A tryptophan lying on a strand is the bulkiest side chain at this site on the target, an ACT domain-containing protein from a Phycisphaerae bacterium. Around it are more strands, flanked by loops and helices. The designs are versions of a 63-residue minibinder. Every structure and binding outcome here is a computational estimate, and none has been measured.

Target sequence: MAEIRQHIVAEVHDEAGKLSELTDRIKFAGVNIQAMCGWSEKGRGHVMFLTDDNDKAVEAIGPVVDNVRTEEVVCVMVPNRPGALSEVAHKVGDIGIFIKAIYAGPDDETEAMIILSTDNNARAVAEIA

Starting binder sequence: MSRMPKLLYPDKGTSFAILFDGDDAYVASERDGEQYARRFPREELMEILERTSKSGLEDVVKS

Predicted starting complex, target first:
Amino acid sequence: MAEIRQHIVAEVHDEAGKLSELTDRIKFAGVNIQAMCGWSEKGRGHVMFLTDDNDKAVEAIGPVVDNVRTEEVVCVMVPNRPGALSEVAHKVGDIGIFIKAIYAGPDDETEAMIILSTDNNARAVAEIA
Amino acid sequence: MSRMPKLLYPDKGTSFAILFDGDDAYVASERDGEQYARRFPREELMEILERTSKSGLEDVVKS
């Protein structure tokens, strides 16, 4: 089903080795990264990721990022078959909610956790459920 | 362009990411250690998702 969770958003100077440093610090803190993605813009790196202990992850990377915070996201389990992701995205989009990002979390070949960042996550969760 | 997502996934589990920016969608996926990224019009990506599974999306991004 769908639920609200927290994921981490960080901004870093986009330089060689920075992303490996982030993941190394989180790993050494004993925290599992469940999903992670990012992008670069004008020498700045932006990352977003889901962990099993966000407080520890934020603490571990705080010294080496320019900004870090947690934000609410929608996590939903979808079957690994044609149309399943689209059904969720259309439920949200059809009621006028803007989807900012979608990324994949853990899966087990039959289902995947999908993470949605939207402009109204509470309403999105209600529509998906 | 600079808005292309990158999968920063150290272990496994994350096979794709999509960033929406207005009428554009930027998609990244990974298979066997190789990463691919592609831009789509938002509406075109939504149509692709209607007929594609999670694993099928990886193939679409590669093309």

The binder's first strand pairs with the target's backbone at Lys100, Ile102 and Ala104. Its N-terminal loop pairs with target Met36 and Gly38, and its first helix rests on target Leu85 and Ser86. Each step makes substitutions in the current lead, the best binder so far, which at first is the starting design.

Step 1 combines Ala17Ile and Arg51Phe. Ala17, on the first strand, sits against target Cys37, while Arg51, on the first helix, only grazes target Pro82. True or false: this variant is predicted to bind less tightly than the current lead?

Result: False; predicted binding is roughly equal, and the lead stands. Ile17 adds contact with target Tyr103, and Phe51 remains peripheral. Binder Lys54 gains packing while binder Leu8 loses some, so the changes may cancel.

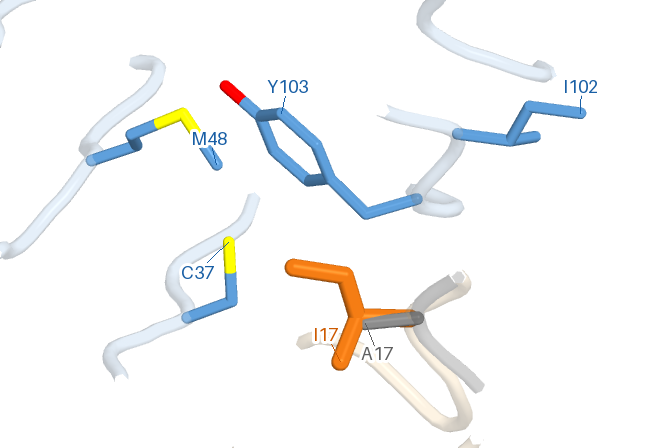
Ala17Ile near target Cys37 and Tyr103, with the old side chain gray, the new one orange and the target's residues blue. Each close-up shows one of several predicted models, with close polar atoms joined by dashes; the text goes by what most predictions agree on, which may be fewer bonds.

Step 2 puts Ala17Asp at the same position against target Cys37. What is the predicted verdict?

Result: Strongly detrimental, with no reliable bound structure. A pocket that takes alanine and seems to tolerate isoleucine probably cannot compensate a charged group for the water it must shed.

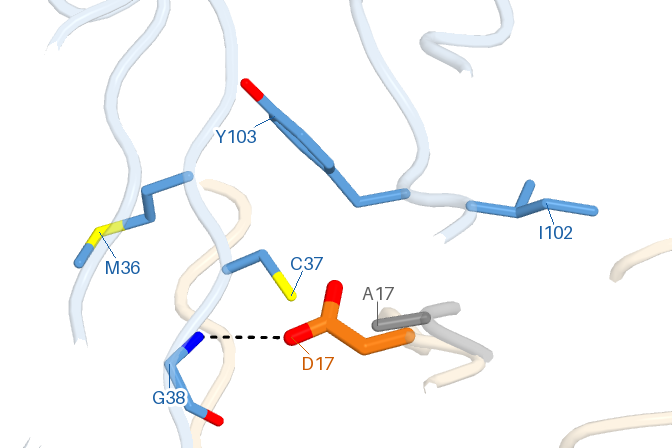
Ala17Asp near target Cys37 and Tyr103.

Step 3 pairs Leu8Phe with Leu19Asn. Loop residue Leu8 nestles among target Leu19, Met36, Cys37 and Val47, and the binder's own Leu19, on the first strand, touches target Trp39. Is this a stronger or weaker predicted binder than the current lead?

Result: Weaker, and its placement is uncertain. The ring may crowd the pocket, or asparagine may cover the tryptophan poorly; the two effects cannot be separated.

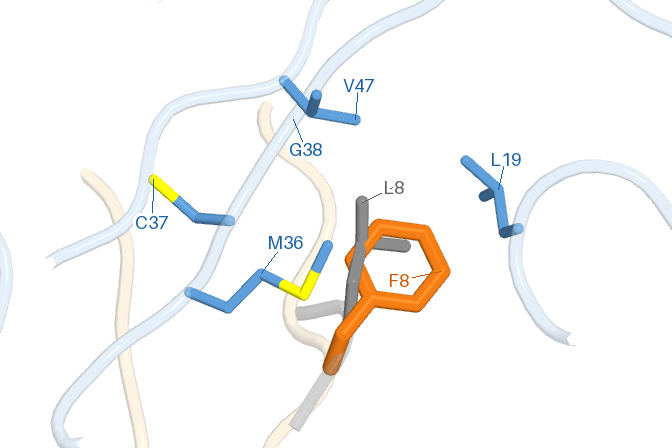
Leu8Phe near target Leu19, Met36, Cys37 and Val47, with the variant laid onto the earlier design's pose.

Step 4 is Lys54Phe, on the second helix. The lysine forms a salt bridge with target Asp107 and touches target Ala112. True or false: predicted binding is looser than the current lead's?

Result: True, and the model cannot settle on a complex. Phenylalanine gives up the salt bridge, and its broad ring may fit too poorly to offer anything in return.

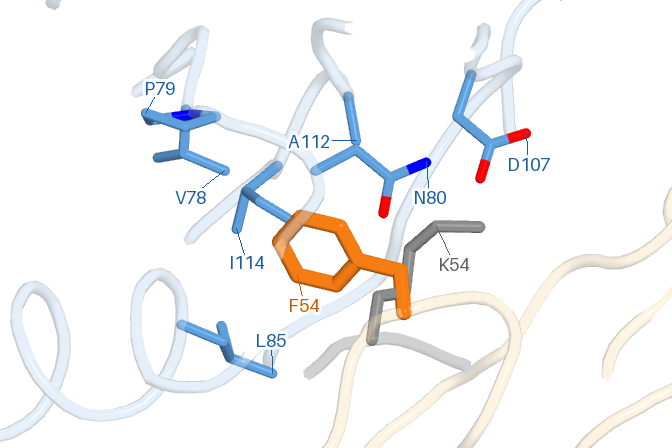
Lys54Phe near target Asn80, Asp107 and Ala112.

Step 5 makes Leu49His, where the first helix lies against target Leu85 and Ser86. What verdict does the prediction give?

Result: Strongly detrimental, leaving no trustworthy binding mode. Leucine against leucine is a good hydrophobic match, which a flat, polar imidazole probably cannot reproduce.

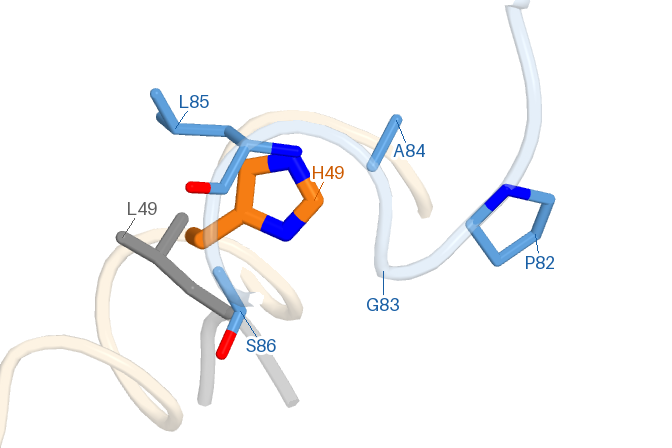
Leu49His near target Leu85 and Ser86.

Step 6 is Phe20Lys, on the first strand. The ring contacts target Ile99, Lys100 and Ile102, and its backbone hydrogen-bonds to that lysine. Is the variant expected to bind more strongly or more weakly?

Result: Far more weakly, with no dependable pose. Losing the ring likely uncovers the target's isoleucines, and a positive charge beside target Lys100 may add to the cost.

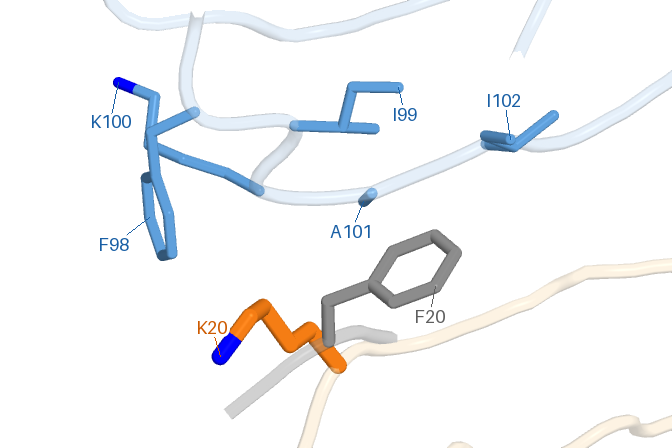
Phe20Lys near target Ile99, Lys100 and Ile102.

Step 7 changes two loop residues through Arg3Glu and Ser53Leu. Arg3 brushes target Trp39, Ser40 and Glu41, and Ser53 tucks against target Arg81 and Pro82. True or false: this variant is computed to bind less tightly?

Result: True, and how it would dock is unclear. Glu3 could repel target Glu41, or Leu53 could be too large for its space. Either might suffice.

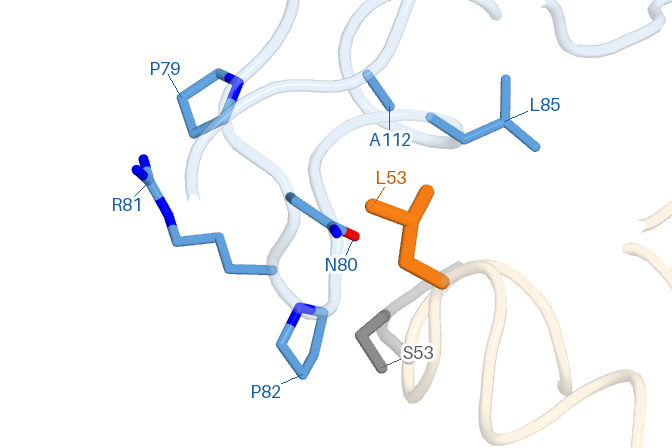
Ser53Leu near target Asn80, Arg81 and Pro82.

Step 8 brings together Arg3Phe and Pro41Asp. Arg3 has only its light contact with target Trp39, Ser40 and Glu41, and Pro41, on the third strand, has no consistent partner on the target. What is the predicted verdict?

Result: Beneficial, and both substitutions enter the current lead. Phe3 skims target Ser40 and Glu41, while Asp41 makes no lasting contact. The contacts do not explain the gain, and neither substitution can be credited alone.

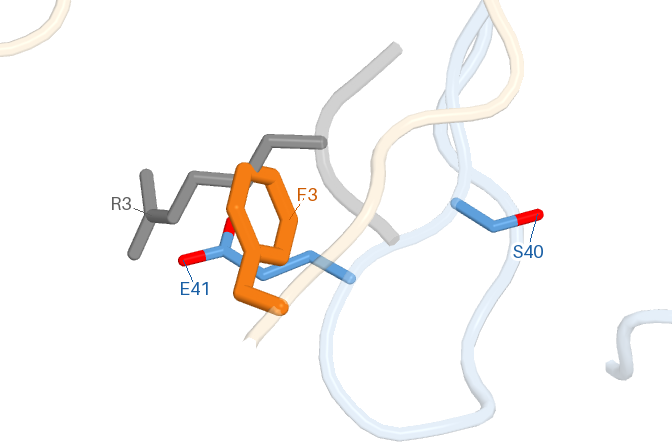
Arg3Phe near target Ser40 and Glu41, with the old binder laid onto the new pose.

Step 9 tries Arg51His, at the helix position that grazes target Pro82. Is predicted binding stronger or weaker than the current lead's?

Result: Weaker. Histidine makes the same faint contact, so the interface offers no explanation. It favors helices less than arginine does, which might matter to the binder's own fold.

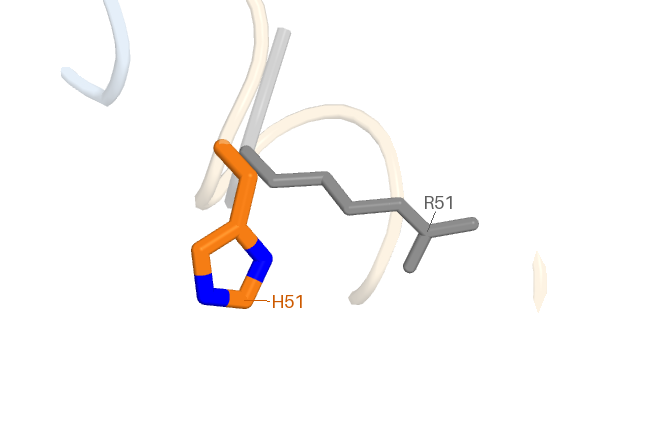
Arg51His, with no target residue close enough to be drawn.

Step 10 is Lys54Pro. The lysine still touches target Ala112 and forms its salt bridge with target Asp107. True or false: the variant is predicted to bind less tightly?

Result: False; it is predicted to bind more tightly and becomes the current lead. Pro54 packs against target Asn80, Leu85 and Ala112, and binder Ser55 gains hydrogen bonds to Asn80, although binder Glu50 loses its bond to target His90. Proline suits the start of a helix and may steady this turn. Given step 4, a compact fit seems to matter more here than charge or hydrophobicity alone.

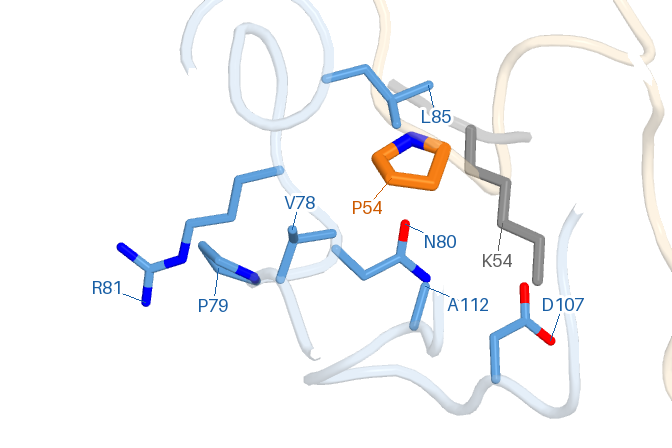
Lys54Pro near target Asn80, Leu85, Asp107 and Ala112.

Step 11 places Thr52Asp in the loop between the helices, where threonine lightly touches target Arg81, Pro82 and Gly83. What is the computed verdict?

Result: Detrimental. Aspartate keeps those light contacts but forms no salt bridge with the arginine. Binder Thr14 gains a hydrogen bond to target Ala104, yet binder Pro54 loses target Leu85, suggesting that the turn has shifted.

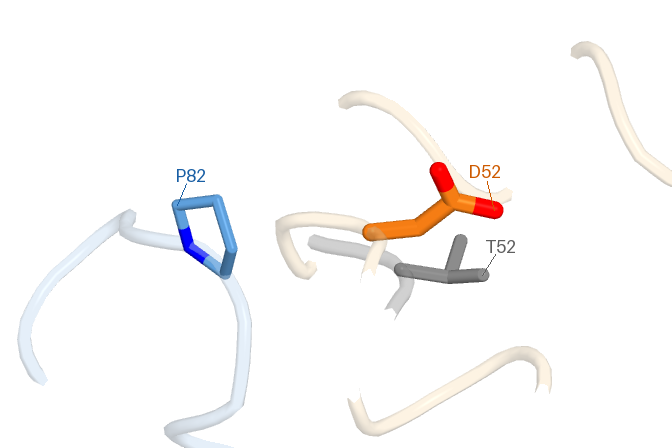
Thr52Asp near target Pro82.

Step 12 is Phe16Ile, on the first strand. The ring sits among target Leu85, Ile102, Ala104 and Ile114, with a backbone hydrogen bond to Ala104. Is the variant a stronger or weaker binder in the model?

Result: Weaker. The backbone bond survives, but the side-chain packing disappears, and binder Leu8 and Thr14 lose their bonds to target Met36. New contacts from binder Leu19 and Glu50 do not make up the difference. Isoleucine is hydrophobic but apparently too short to fill this pocket.

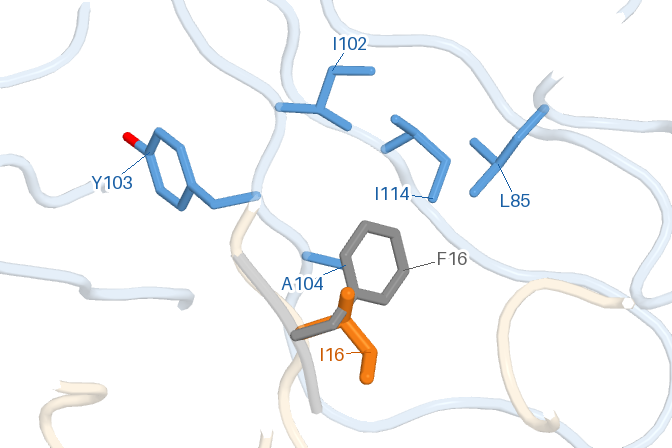
Phe16Ile near target Leu85, Ile102, Ala104 and Ile114.

Step 13 combines Gly13Gln and Ile18Phe. Loop residue Gly13 skirts target Ala104, Gly105 and Pro106, while Ile18 both packs against target Ile102 and pairs with its backbone. True or false: predicted binding is less tight than the current lead's?

Result: True, by a wide margin. Gln13 makes no steady contact. Phe18 keeps its hold on target Ile102, but binder Phe16 loses its own, and binder Glu50 gains contact with target Ser86. The new ring may crowd its neighbor, though losing a flexible glycine could also contribute.

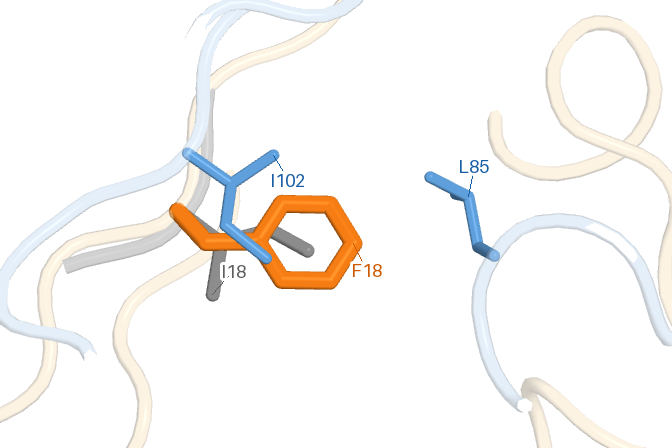
Ile18Phe near target Leu85 and Ile102.

Step 14 makes Arg42Ser, on the first helix, where the arginine lies against target Phe98. What verdict is predicted?

Result: Strongly detrimental, and no convincing complex emerges. Arginine's long chain and flat, charged tip suit an aromatic partner, which serine probably cannot reach. Serine may also weaken the helix.

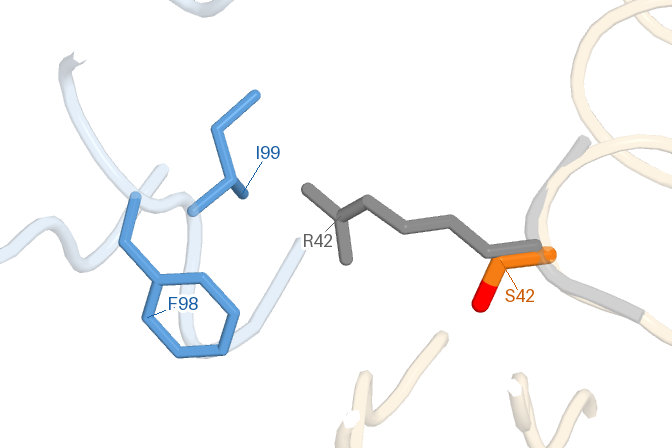
Arg42Ser near target Phe98 and Ile99.

Step 15 is Glu58Tyr, at a position on the second helix with no regular target contact. Is the variant expected to be stronger or weaker than the current lead?

Result: Stronger, so Tyr58 is carried forward. It makes no steady target contact either, so the effect is probably indirect. Binder Thr14 trades its bond to target Met36 for backbone pairing with target Asp107, binder Ser15 settles against target Gly105, and binder Pro54 lets go of target Ala112. The longer strand pairing may explain the gain.

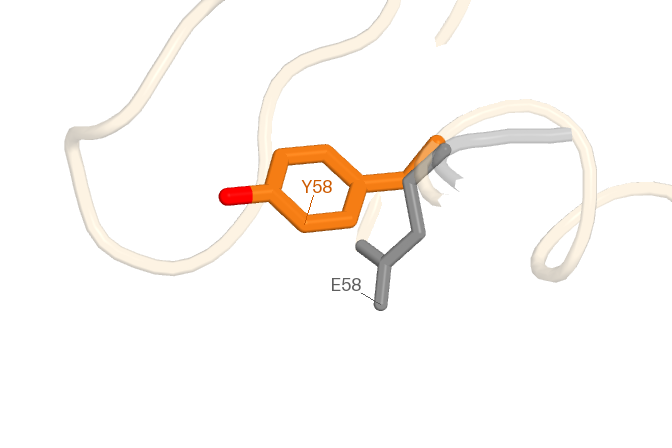
Glu58Tyr, with no target residue close enough to be drawn.

Step 16 puts Lys6Arg in the N-terminal loop, where the lysine's backbone hydrogen-bonds to target Gly38. True or false: the model has this variant binding less tightly?

Result: False; predicted binding is about equal, and the lead keeps Lys6. Arginine preserves the bond, as expected for a similar side chain at a contact made through the backbone.

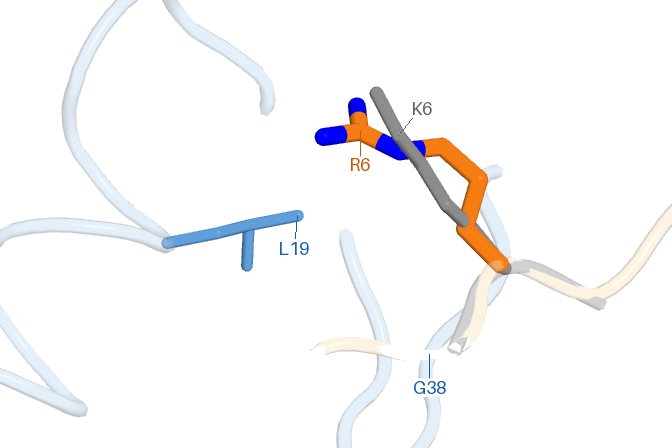
Lys6Arg near target Leu19 and Gly38.

Step 17 pairs Phe16Leu with Leu19Pro, both on the first strand. Phe16 now touches target Tyr103 as well as Leu85, Ile102, Ala104 and Ile114, and binder Leu19 rests on target Trp39. What is the predicted verdict?

Result: Strongly detrimental, with no credible docked structure. Leucine may underfill the pocket, as isoleucine seemed to, and proline lacks the backbone NH that a regular strand uses. Their shares of the loss are unknown.

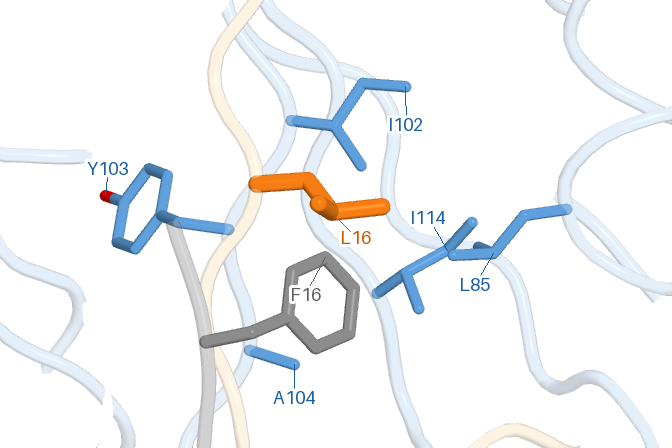
Phe16Leu near target Leu85, Ile102 and Ile114, with the variant laid onto the earlier design's pose.

Step 18 is Phe20Glu, replacing the ring that covers target Ile99, Lys100 and Ile102. Is predicted binding stronger or weaker than the current lead's?

Result: Weaker. Glutamate keeps the backbone bond to target Lys100 and touches target Phe98, but loses the ring's packing and forms no salt bridge. Since both charges fare worse here, hydrophobic cover is probably what counts.

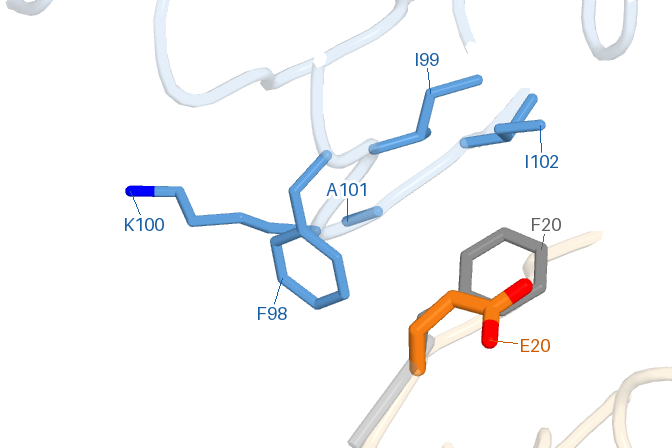
Phe20Glu near target Phe98, Ile99, Lys100 and Ile102.

Step 19 makes Ile18Trp, at the strand position that packs and pairs with target Ile102. True or false: this variant is computed to bind less tightly?

Result: True, and by a lot. Trp18 keeps those contacts and reaches target Leu85, and binder Ala17 gains target Tyr103. However, binder Phe20 loses its packing on target Lys100 and Ile102. As in step 13, a large ring here appears to displace a neighboring phenylalanine.

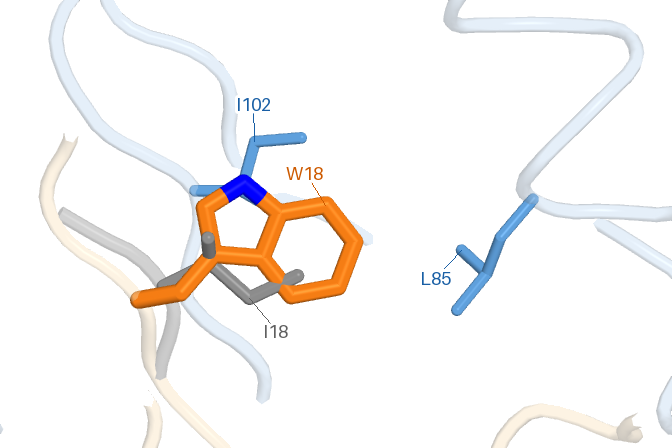
Ile18Trp near target Leu85 and Ile102.

The best design overall comes from step 15 and carries Arg3Phe, Pro41Asp, Lys54Pro and Glu58Tyr. It is predicted to bind far better than the starting design, with a confidently modelled interface.

Final binder sequence: MSFMPKLLYPDKGTSFAILFDGDDAYVASERDGEQYARRFDREELMEILERTSPSGLYDVVKS

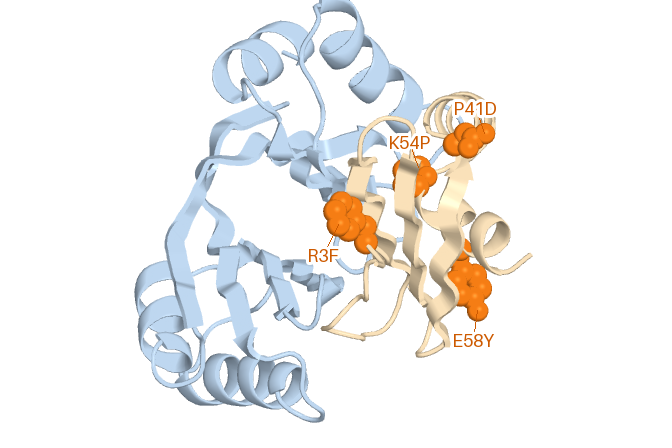
The whole final complex, with the target pale blue, the binder pale orange and the side chains that differ from the start as orange spheres.

For this target, the predictions favor a binder strand that pairs with target Lys100, Ile102, Ala104 and Asp107 and presents well-sized hydrophobic side chains. That means phenylalanine at binder positions 16 and 20, isoleucine between them at 18, and a nonpolar residue such as alanine at 17. Around this strand, they favor Leu49 against target Leu85, Arg42 beside target Phe98, and a compact Pro54, with Ser55 bonding to target Asn80. Binder Leu8 and Leu19, on target Met36 and Trp39, are worth keeping, as is Ser53, though each was changed only alongside another residue. Position 6 accepts lysine or arginine, and Tyr58 seems to help from outside the interface.

The predictions disfavor charge at binder positions 17 and 20, smaller side chains at 16 and 42, large rings at 18 and 54, histidine at 49 and 51, and aspartate at 52. Above all, they favor side chains that fill their own space without pushing a neighbor off the target.